The target is a small-conductance mechanosensitive channel from Paracoccaceae.

Target sequence: MPNSEIWNQVITNYSVYDTRRAEWTFGVGYGSNLAEAERVIRDTILSDERSKTEPEPFIQVNNLGESSVDFLVRVWVSSADHFQYQADMKRKVKEALDANGIEIPFPARTLYQVGPE

Starting nanobody, numbered sequentially along the chain: QVQLQESGGGLVQAGGSLRLSCAASGRTFSISLMGWFRKAPGKEREFVAAILSRRDETYYADSVKGRFAFSRDNAKNTVYLQMNSLKPEDTAVYYCVARDYYIYNPEPENLYQYWGQGTQVTVSS

Folding the sequences together gives this model.
């Protein structure tokens, strides 16, 4: 390989400034005020400096589950922040829903296993 | 993870003014809300004021509305409490507080994760 291709490969391999989408599903009890739940989730996201506002965060009910009404949430963050942000925000949203009296039938979790089983 | 450092306390005569500062360090990017509580001798800690991290929304206890003004430095991670028309009953240790998730009601002290060391404000009559 020419040295220029090695250099480009090295630069590409160490790039950490791209953006990446974080995604979660948060379930709330069927008795919950859904507008209030959405507001708590949105405000928790928008208060974190890592949350990108373009593209705009996606927050909507996308499923009526057995015991919960499920919000699908998608937020763009820097690739460097993605792992920590996804874990942080899972906890922060769960705690915010609790603190605001919104029932959570199950702990918030990634709906799907990431990677091979 | 977040450290809070208050400053600006001191002795002031009734009717005077004082400005408290609170600088946050550490994982400040996740802070959703900052605020102030105070502890007067013989009383329980009470809520004074709070500000949402990325919004203009501020909240004040009834006892300080119109006299205290809470603001944030655009350089971020530092908030100020401007205290005007001070009364002897404002004498207390003032604590900067923070949390990294949103709360609808900012008044309950048990919902704040991070507490500063406190700064003494004494208002003489």
């Amino acid at each position: 390989m020419p040295n220029s291709e090695i250099w480009n490969q090295v630069i590409t391999n160490y790039s950490v400034y791209d953006t990446r989408r974080a995604e979660w599903t948060f379930g709330v009890g069927y008795g919950s005020n859904l507008a209030e739940a959405e507001r708590v989730i949105r405000d928790t996201i928008l208060s974190d400096e890592r949350s990108k506002t373009e593209p705009e965060p996606f927050i909507q009910v996308n499923n009526l589950g057995e015991s919960s009404v499920d919000f699908l949430v998608r937020v763009w963050v820097s690739s460097a922040d993605h792992f920590q942000y996804q874990a942080d925000m899972k906890r922060k949203v769960k705690e915010a829903l609790d603190a605001n009296g919104i029932e959570i039938p199950f702990p918030a979790r990634t709906l799907y296993q990431v990677g091979p089983e | 993870q977040v450290q809070l450092q208050e400053s600006g306390g001191g002795l002031v005569q009734a009717g005077g003014s004082l400005r408290l500062s609170c600088a946050a360090s550490g994982r400040t990017f996740s802070i959703s809300l900052m605020g102030w509580f105070r502890k007067a001798p013989g009383k329980e800690r009470e809520f004074v004021a709070a500000i949402l991290s990325r919004r203009d929304e501020t909240y004040y206890a009834d006892s300080v509305k119109g006299r205290f003004a809470f603001s944030r430095d655009n350089a971020k991670n530092t908030v100020y409490l401007q205290m005007n028309s001070l009364k002897p009953e404002d004498t207390a240790v003032y604590y900067c507080v923070a949390r990294d998730y949103y709360i609808y009601n900012p008044e309950p002290e048990n919902l704040y994760q991070y507490w500063g060391q406190g700064t003494q404000v004494t208002v003489s009559s």

Every structure and every effect on binding described here comes from computation, with no experiment behind it.

## Design 1: positions 32, 101 and 102

The binder takes methionine in place of Ser32, asparagine in place of Tyr101 and tryptophan in place of Tyr102. On the target, Ser32 grazes Ser47, Tyr101 lies against Lys92, Glu95, Ala96 and Ala99, and Tyr102 rests on Asp43 and Thr44.

Predicted recognition of the target is poorer than with the reference, the best design so far and for now the starting one. No reliable pose emerges. Asparagine probably covers less helix surface than tyrosine, but any of the swaps could be responsible.

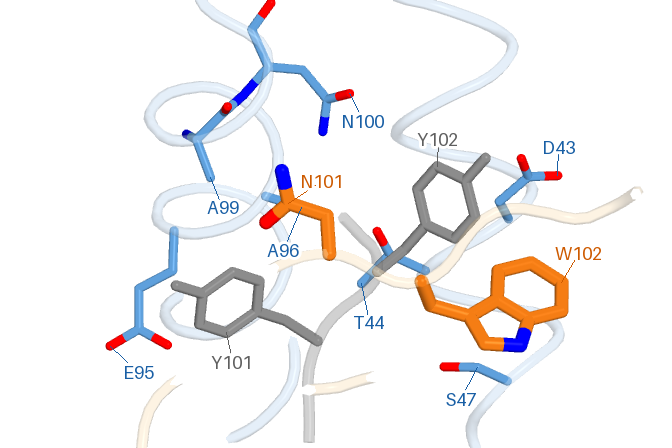
Tryptophan at 102 and asparagine at 101 near target Asp43, Thr44, Glu95 and Ala96, with old side chains gray, new ones orange and target residues blue. These views use one predicted model apiece and draw its polar contacts as dashes; the text counts only contacts that most of the models share.

## Design 2: position 104

The swap is tryptophan in place of the binder's Tyr104, which touches target Asn100 and forms a backbone hydrogen bond with it.

Calculations indicate that it is about neutral toward complex formation. Tryptophan keeps those contacts and also reaches target Glu36 and Val40. There seems to be room for a larger ring but little reward, and the reference stays.

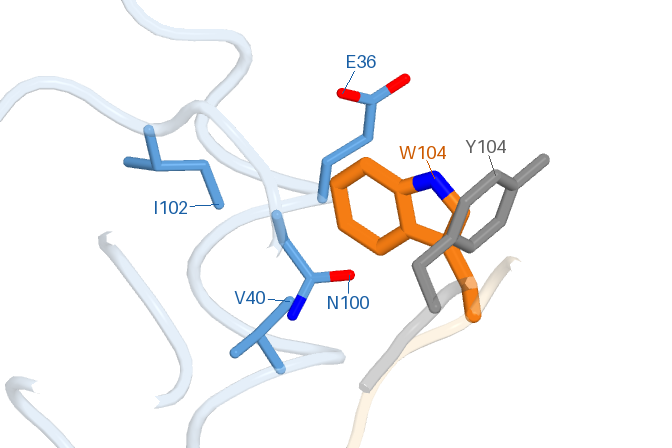
Tryptophan at 104 with target Glu36, Val40 and Asn100.

## Design 3: positions 32 and 102

Glutamate goes in place of the binder's Ser32, beside target Ser47, and aspartate in place of Tyr102, which covers target Asp43 and Thr44.

The modelled complex is likely looser than the reference's, and its geometry is uncertain. Putting acidic groups near target Asp43 plausibly causes repulsion.

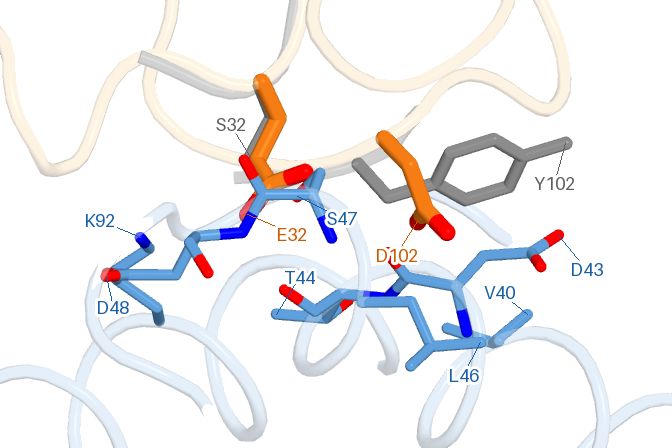
Aspartate at 102 and glutamate at 32, laid onto the earlier pose near target Asp43, Thr44 and Ser47.

## Design 4: positions 29 and 55

This binder has alanine in place of Phe29 and glutamate in place of Arg55. Phe29 leans on target Arg50 and hydrogen-bonds to target Glu49, backbone to backbone. Arg55 forms a salt bridge with target Asp43.

Against the reference, the predicted outcome is a loss, with no dependable placement of the binder. Removing the ring and turning an attractive charge pair into a repulsive one could each contribute.

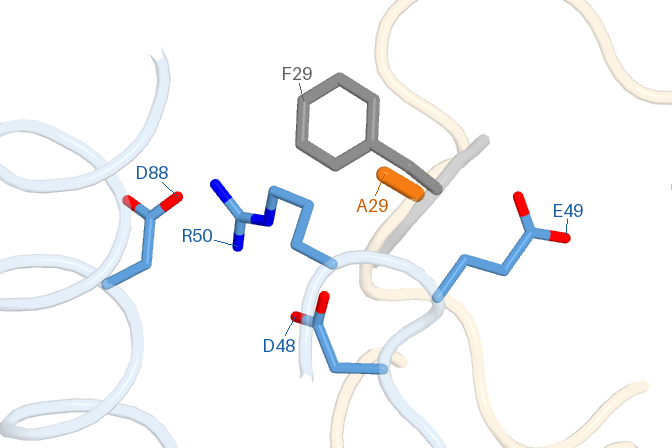
Alanine at 29, laid onto the earlier pose near target Glu49 and Arg50.

## Design 5: positions 29, 55 and 108

Next come tyrosine in place of the binder's Phe29, glycine in place of Arg55 and asparagine in place of Pro108. Phe29 meets target Glu49 and Arg50, Arg55 pairs with target Asp43, and Pro108 has no lasting contact.

Built into the reference, these swaps are predicted to loosen binding. The pose is unresolved. Glycine cannot make the salt bridge, and gaining a glycine while losing a proline may leave the loops floppier.

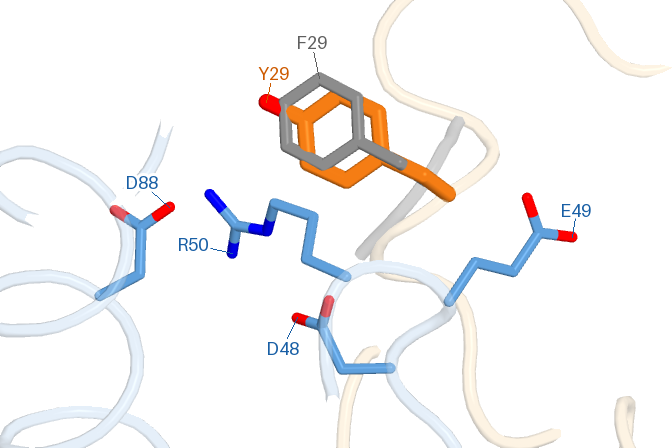
Tyrosine at 29 beside target Glu49 and Arg50.

## Design 6: positions 32, 53 and 102

The binder receives alanine in place of Ser32, arginine in place of Ser53 and methionine in place of Tyr102. Both serines only brush target Ser47, while Tyr102 sits on target Asp43 and Thr44.

Predicted binding is better than the reference's, so this design becomes the reference. Ala32 still brushes Ser47. Arg53 lies against target Glu49 and forms a salt bridge with it, while the binder's Arg54 lets go of Glu49 and the target's Asp48 backbone. Met102 touches Asp43 and makes a backbone hydrogen bond with target Asn100. The new charge pair and the flexible methionine may both help, but their shares cannot be separated here.

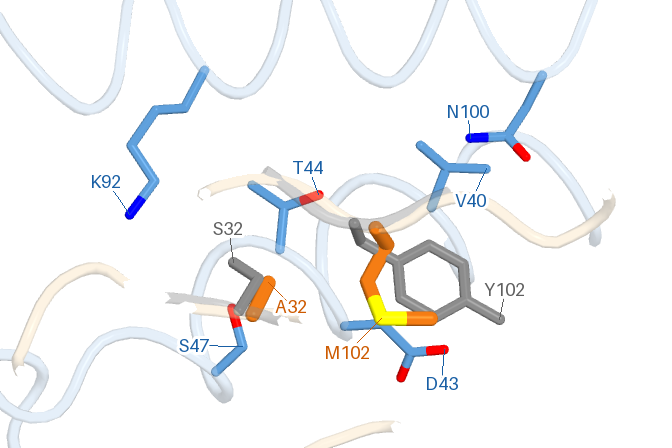
Methionine at 102 and alanine at 32 near target Asp43, Thr44, Ser47 and Asn100.

## Design 7: position 56

Here glycine stands in place of the binder's Asp56, a CDR2 residue with no steady hold on the target.

Computed recognition improves over the reference, and the swap is carried forward. Gly56 makes no steady contact either, so contacts do not explain the gain. Glycine may ease the loop's turn, or shedding a negative charge may suit this acidic side of the target.

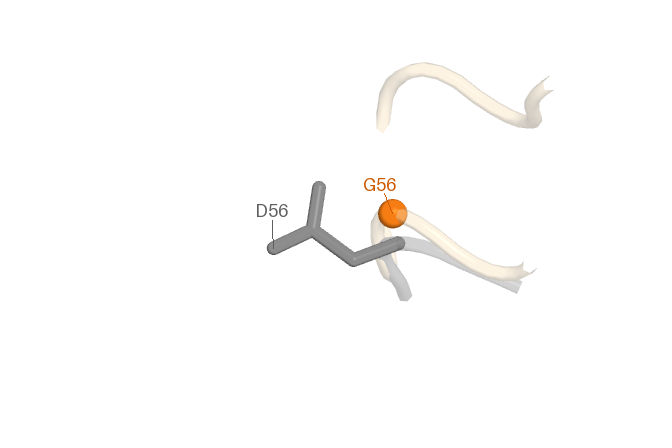
Glycine at 56, with no target residue close enough to draw.

## Design 8: positions 32, 54 and 101

The binder swaps are threonine in place of Ala32, tryptophan in place of Arg54 and glycine in place of Tyr101. Ala32 and Arg54 lightly touch target Ser47 and Leu46, respectively, and Tyr101 spans target Lys92, Glu95, Ala96 and Ala99.

Calculations indicate that the set strongly disfavors complex formation relative to the reference, and they yield no trustworthy pose. Stripping the ring from 101 is a natural suspect, though the bulky tryptophan could also interfere.

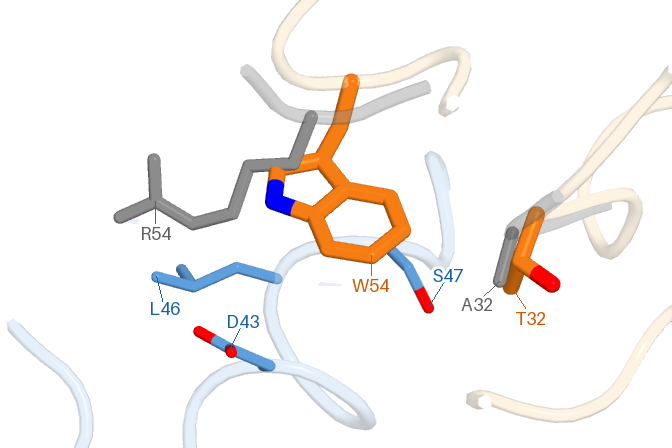
Tryptophan at 54 and threonine at 32 near target Asp43, Leu46 and Ser47.

## Design 9: positions 30 and 31

CDR1 takes asparagine in place of Ser30 and leucine in place of Ile31. Ser30 has a backbone hydrogen bond with target Lys92, and Ile31 skims target Ser47.

The complex is predicted to be much looser than the reference's, with no settled arrangement. Although both swaps look conservative, either might disturb how the loop meets Lys92.

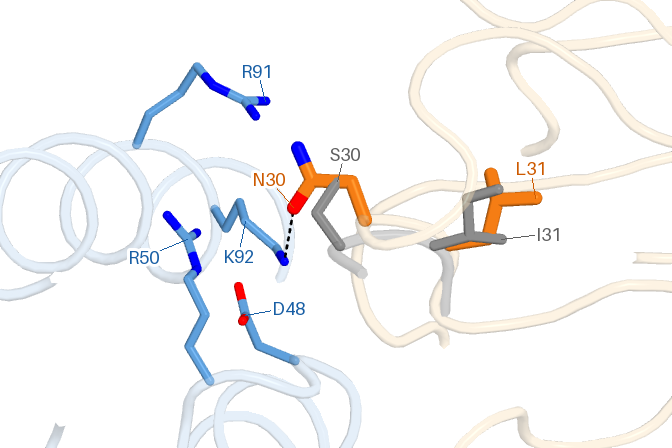
Asparagine at 30 and leucine at 31 near target Asp48, Arg50 and Lys92.

## Design 10: positions 27 and 103

Asparagine goes in place of the binder's Arg27, and threonine in place of Ile103. Arg27 forms a salt bridge with target Asp88 while sitting near the like-charged target Arg50. Ile103 just reaches target Asn100.

The computed outcome is a large loss against the reference, and the binder cannot be placed with confidence. The salt bridge may be worth more than relief from Arg50, or Ile103 may help shape CDR3.

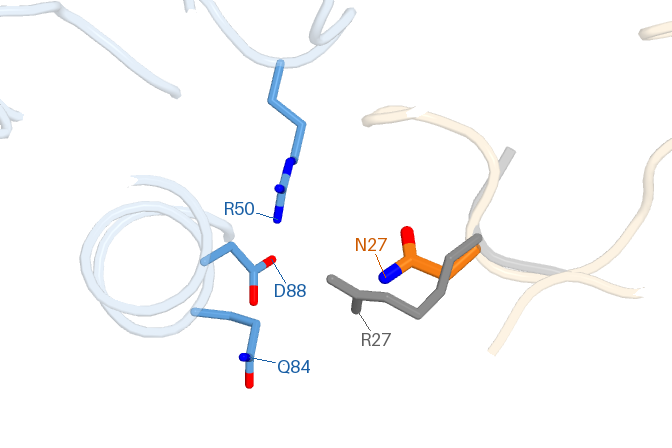
Asparagine at 27, laid onto the earlier pose near target Arg50, Gln84 and Asp88.

## Design 11: positions 33 and 101

This binder carries isoleucine in place of Leu33, which has no stable target contact, and tryptophan in place of Tyr101, which lies along target Lys92, Glu95, Ala96 and Ala99.

The pair is predicted to tighten binding, making this the new reference. Ile33 stays off the target. Trp101 covers the same residues and adds a hydrogen bond to Glu95, although the binder's Arg55 loses its salt bridge with target Asp43 and Tyr104 its backbone bond with target Asn100. Tryptophan plausibly suits this helix, offering a broad ring to the small alanines and an NH to the glutamate, but Ile33 could contribute indirectly.

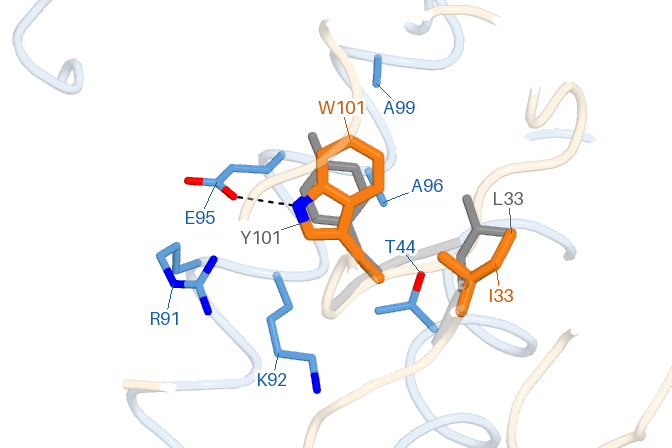
Tryptophan at 101 and isoleucine at 33, with target Lys92, Glu95, Ala96 and Ala99.

## Design 12: positions 29, 101 and 107

The binder gets tyrosine in place of Phe29, tyrosine in place of Trp101 and proline in place of Glu107. Phe29 rests on target Glu49 and Arg50, Trp101 covers the helix around target Glu95, and Glu107 has no regular partner on the target.

Predicted binding is far worse than the reference's, and no clear pose is found. Besides the changed rings, proline may bend CDR3 out of shape.

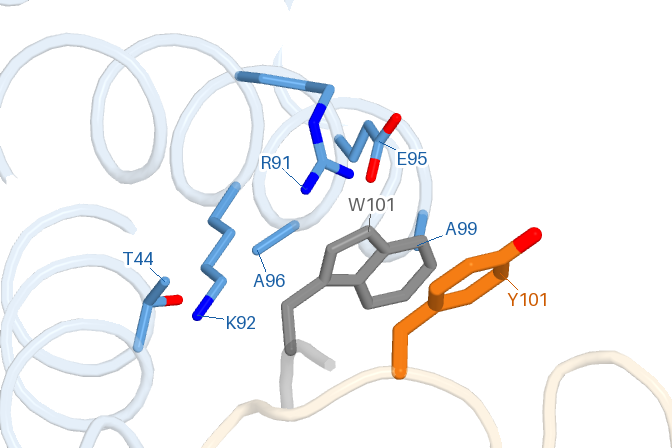
Tyrosine at 101 near target Lys92, Glu95, Ala96 and Ala99.

## Design 13: asparagine at 30

The only swap is asparagine in place of the binder's Ser30, which in the current reference holds target Lys92 through both backbone and side-chain hydrogen bonds.

Modelled recognition is much poorer than with the reference. Asn30 hydrogen-bonds to target Arg50 and Lys92, but the backbone bond is gone. The small serine probably allows a closer fit, and this swap alone could account for design 9.

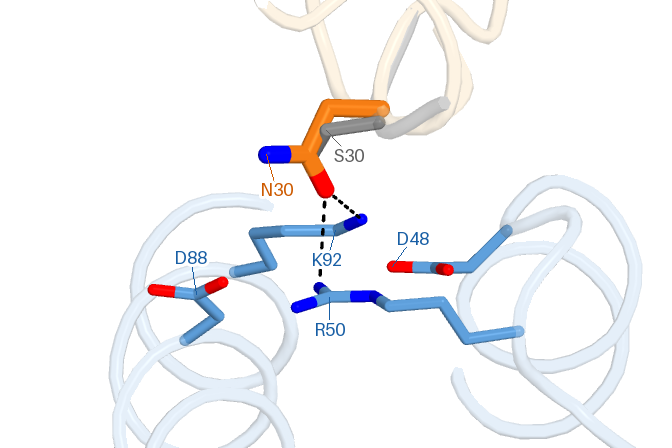
Asparagine at 30 with target Arg50 and Lys92.

## Design 14: glutamate at 30

Now glutamate goes in place of the binder's Ser30, the hydrogen-bonding partner of target Lys92.

Calculations indicate that it disfavors complex formation relative to the reference. Glu30 keeps the backbone bond but loses the side-chain one, and forms no salt bridge with the lysine. The binder's Arg55 regains its pairing with target Asp43, without rescuing the design. Both larger replacements break part of serine's grip, suggesting that fit matters more here than charge.

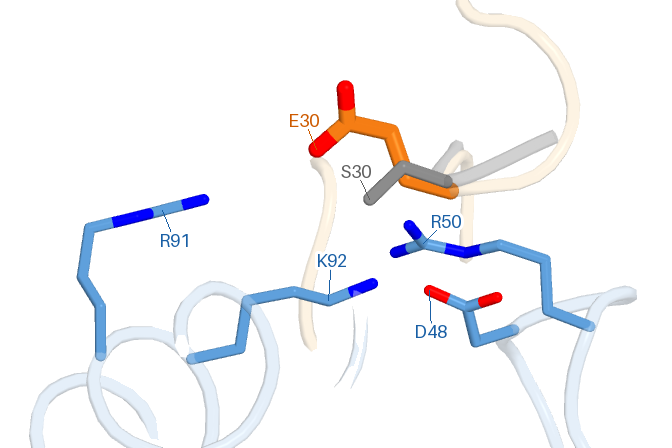
Glutamate at 30 near target Asp48, Arg50 and Lys92.

## Design 15: positions 29, 55 and 101

The binder swaps are tyrosine in place of Phe29, alanine in place of Arg55 and tyrosine in place of Trp101. Phe29 contacts target Glu49 and Arg50, Arg55 hardly reaches target Asp43, and Trp101 covers and hydrogen-bonds to target Glu95.

The modelled complex is likely looser than the reference's. Tyr29 reproduces phenylalanine's contacts, and Ala55 falls away from the target. Tyr101 keeps the packing but lacks the bond to Glu95, a plausible part of the cost.

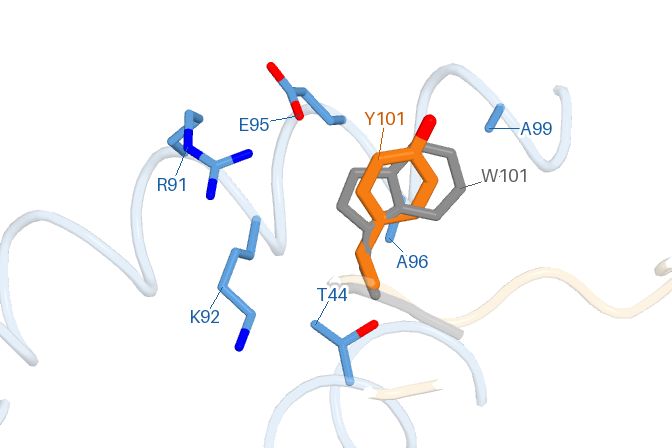
Tyrosine at 101 with target Lys92, Glu95, Ala96 and Ala99.

## Design 16: positions 29, 34 and 101

Tyrosine again goes in place of both Phe29 and Trp101 of the binder, which face target Arg50 and Glu95, respectively. Valine goes in place of Met34, which makes no sustained target contact.

The predicted outcome is a loss against the reference. Tyr29 keeps the old contacts, Val34 stays clear, and Tyr104 recovers its backbone bond with target Asn100. Tyr101 again misses the Glu95 hydrogen bond. The repeat points toward 101, but the accompanying Tyr29 cannot be ruled out.

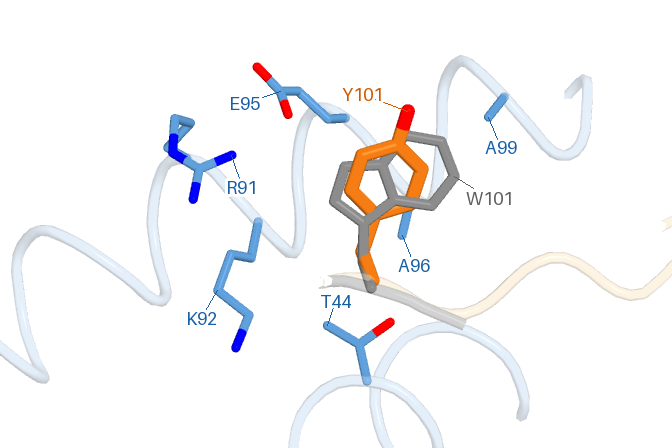
Tyrosine at 101 beside target Arg91, Lys92, Glu95 and Ala96.

## Design 17: position 102

The swap is tyrosine, the starting residue, in place of the binder's Met102, which rests on target Asp43.

Introduced into the reference, it is predicted to loosen binding greatly. Tyr102 touches target Asp43 and Thr44, and both it and the binder's Tyr104 gain backbone bonds with target Asn100. However, Tyr104 loses the packing and hydrogen bond it has with Asp43 in the reference. Methionine probably leaves its neighbor room to reach Asp43, so a residue with more contacts of its own can still make a poorer interface.

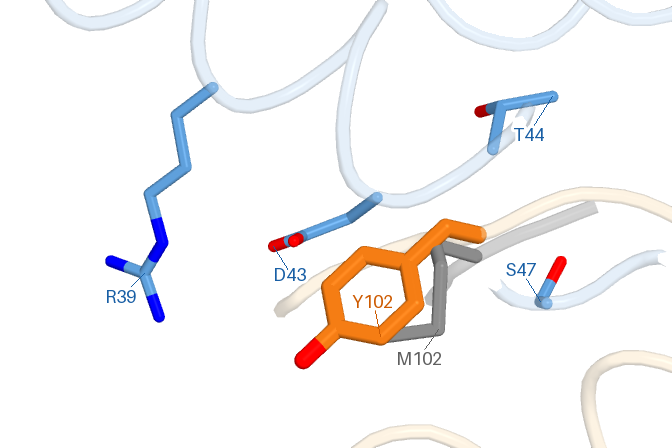
Tyrosine at 102 with target Arg39, Asp43 and Thr44.

## Design 18: positions 29, 99 and 100

The binder takes glycine in place of Phe29, glutamine in place of Arg99 and glutamate in place of Asp100. Phe29 lies on target Glu49 and Arg50. Arg99 and Asp100 form salt bridges with target Glu95 and Arg91, respectively, each also sitting near a like charge. Asp100 additionally touches target Lys92 and shares a backbone hydrogen bond with it.

Predicted binding is far worse than the reference's, and the pose is in doubt. Losing the ring, neutralizing the arginine and lengthening the acid could each upset a closely matched surface.

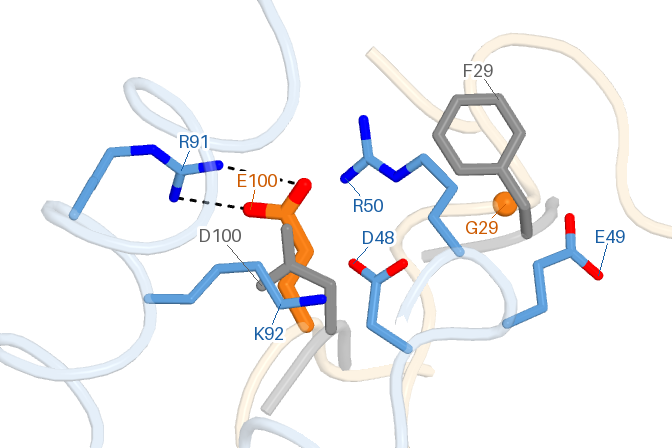
Glutamate at 100 and glycine at 29 near target Glu49, Arg50, Arg91 and Lys92.

## What the target wants

The best binder overall is design 11, predicted to bind far better than the start, with a confidently modelled interface. It carries Ala32, Ile33, Arg53, Gly56, Trp101 and Met102.

Final sequence: QVQLQESGGGLVQAGGSLRLSCAASGRTFSIAIMGWFRKAPGKEREFVAAILRRRGETYYADSVKGRFAFSRDNAKNTVYLQMNSLKPEDTAVYYCVARDWMIYNPEPENLYQYWGQGTQVTVSS

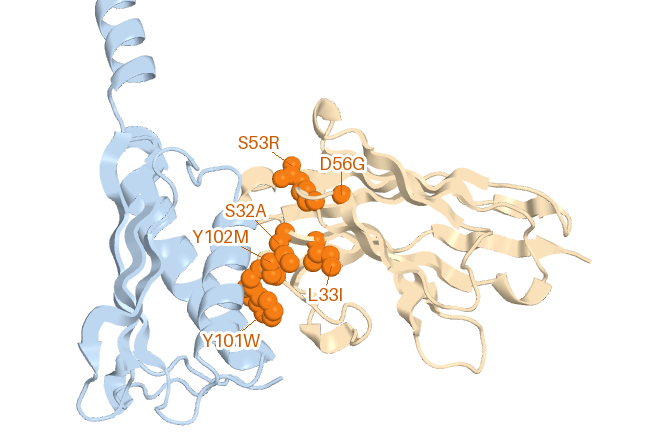
The whole final complex, with the target pale blue, the binder pale orange and side chains that differ from the start as orange spheres.

Along the target helix from Asp88 to Asn100, the predictions favor a large aromatic at binder position 101, ideally tryptophan, and a small serine at 30 to hold Lys92. The binder's Arg27, Arg99 and Asp100 complement target Asp88, Glu95 and Arg91, though none is tested alone.

On the target's stretch from Val40 to Arg50, they favor flexible methionine at binder position 102, beside an aromatic at 104. The best design also keeps Phe29 against target Arg50, sets Arg53 and Arg54 by the acidic loop at target Asp48 and Glu49, and has a small residue at 32. Away from direct contact, glycine is preferred to aspartate at 56.

The clearest things to avoid, in these predictions, are asparagine or glutamate at binder position 30 and tyrosine at 102. Combined swaps also argue, less firmly, against shrinking the rings at 29 and 101 or placing acidic side chains near target Asp43.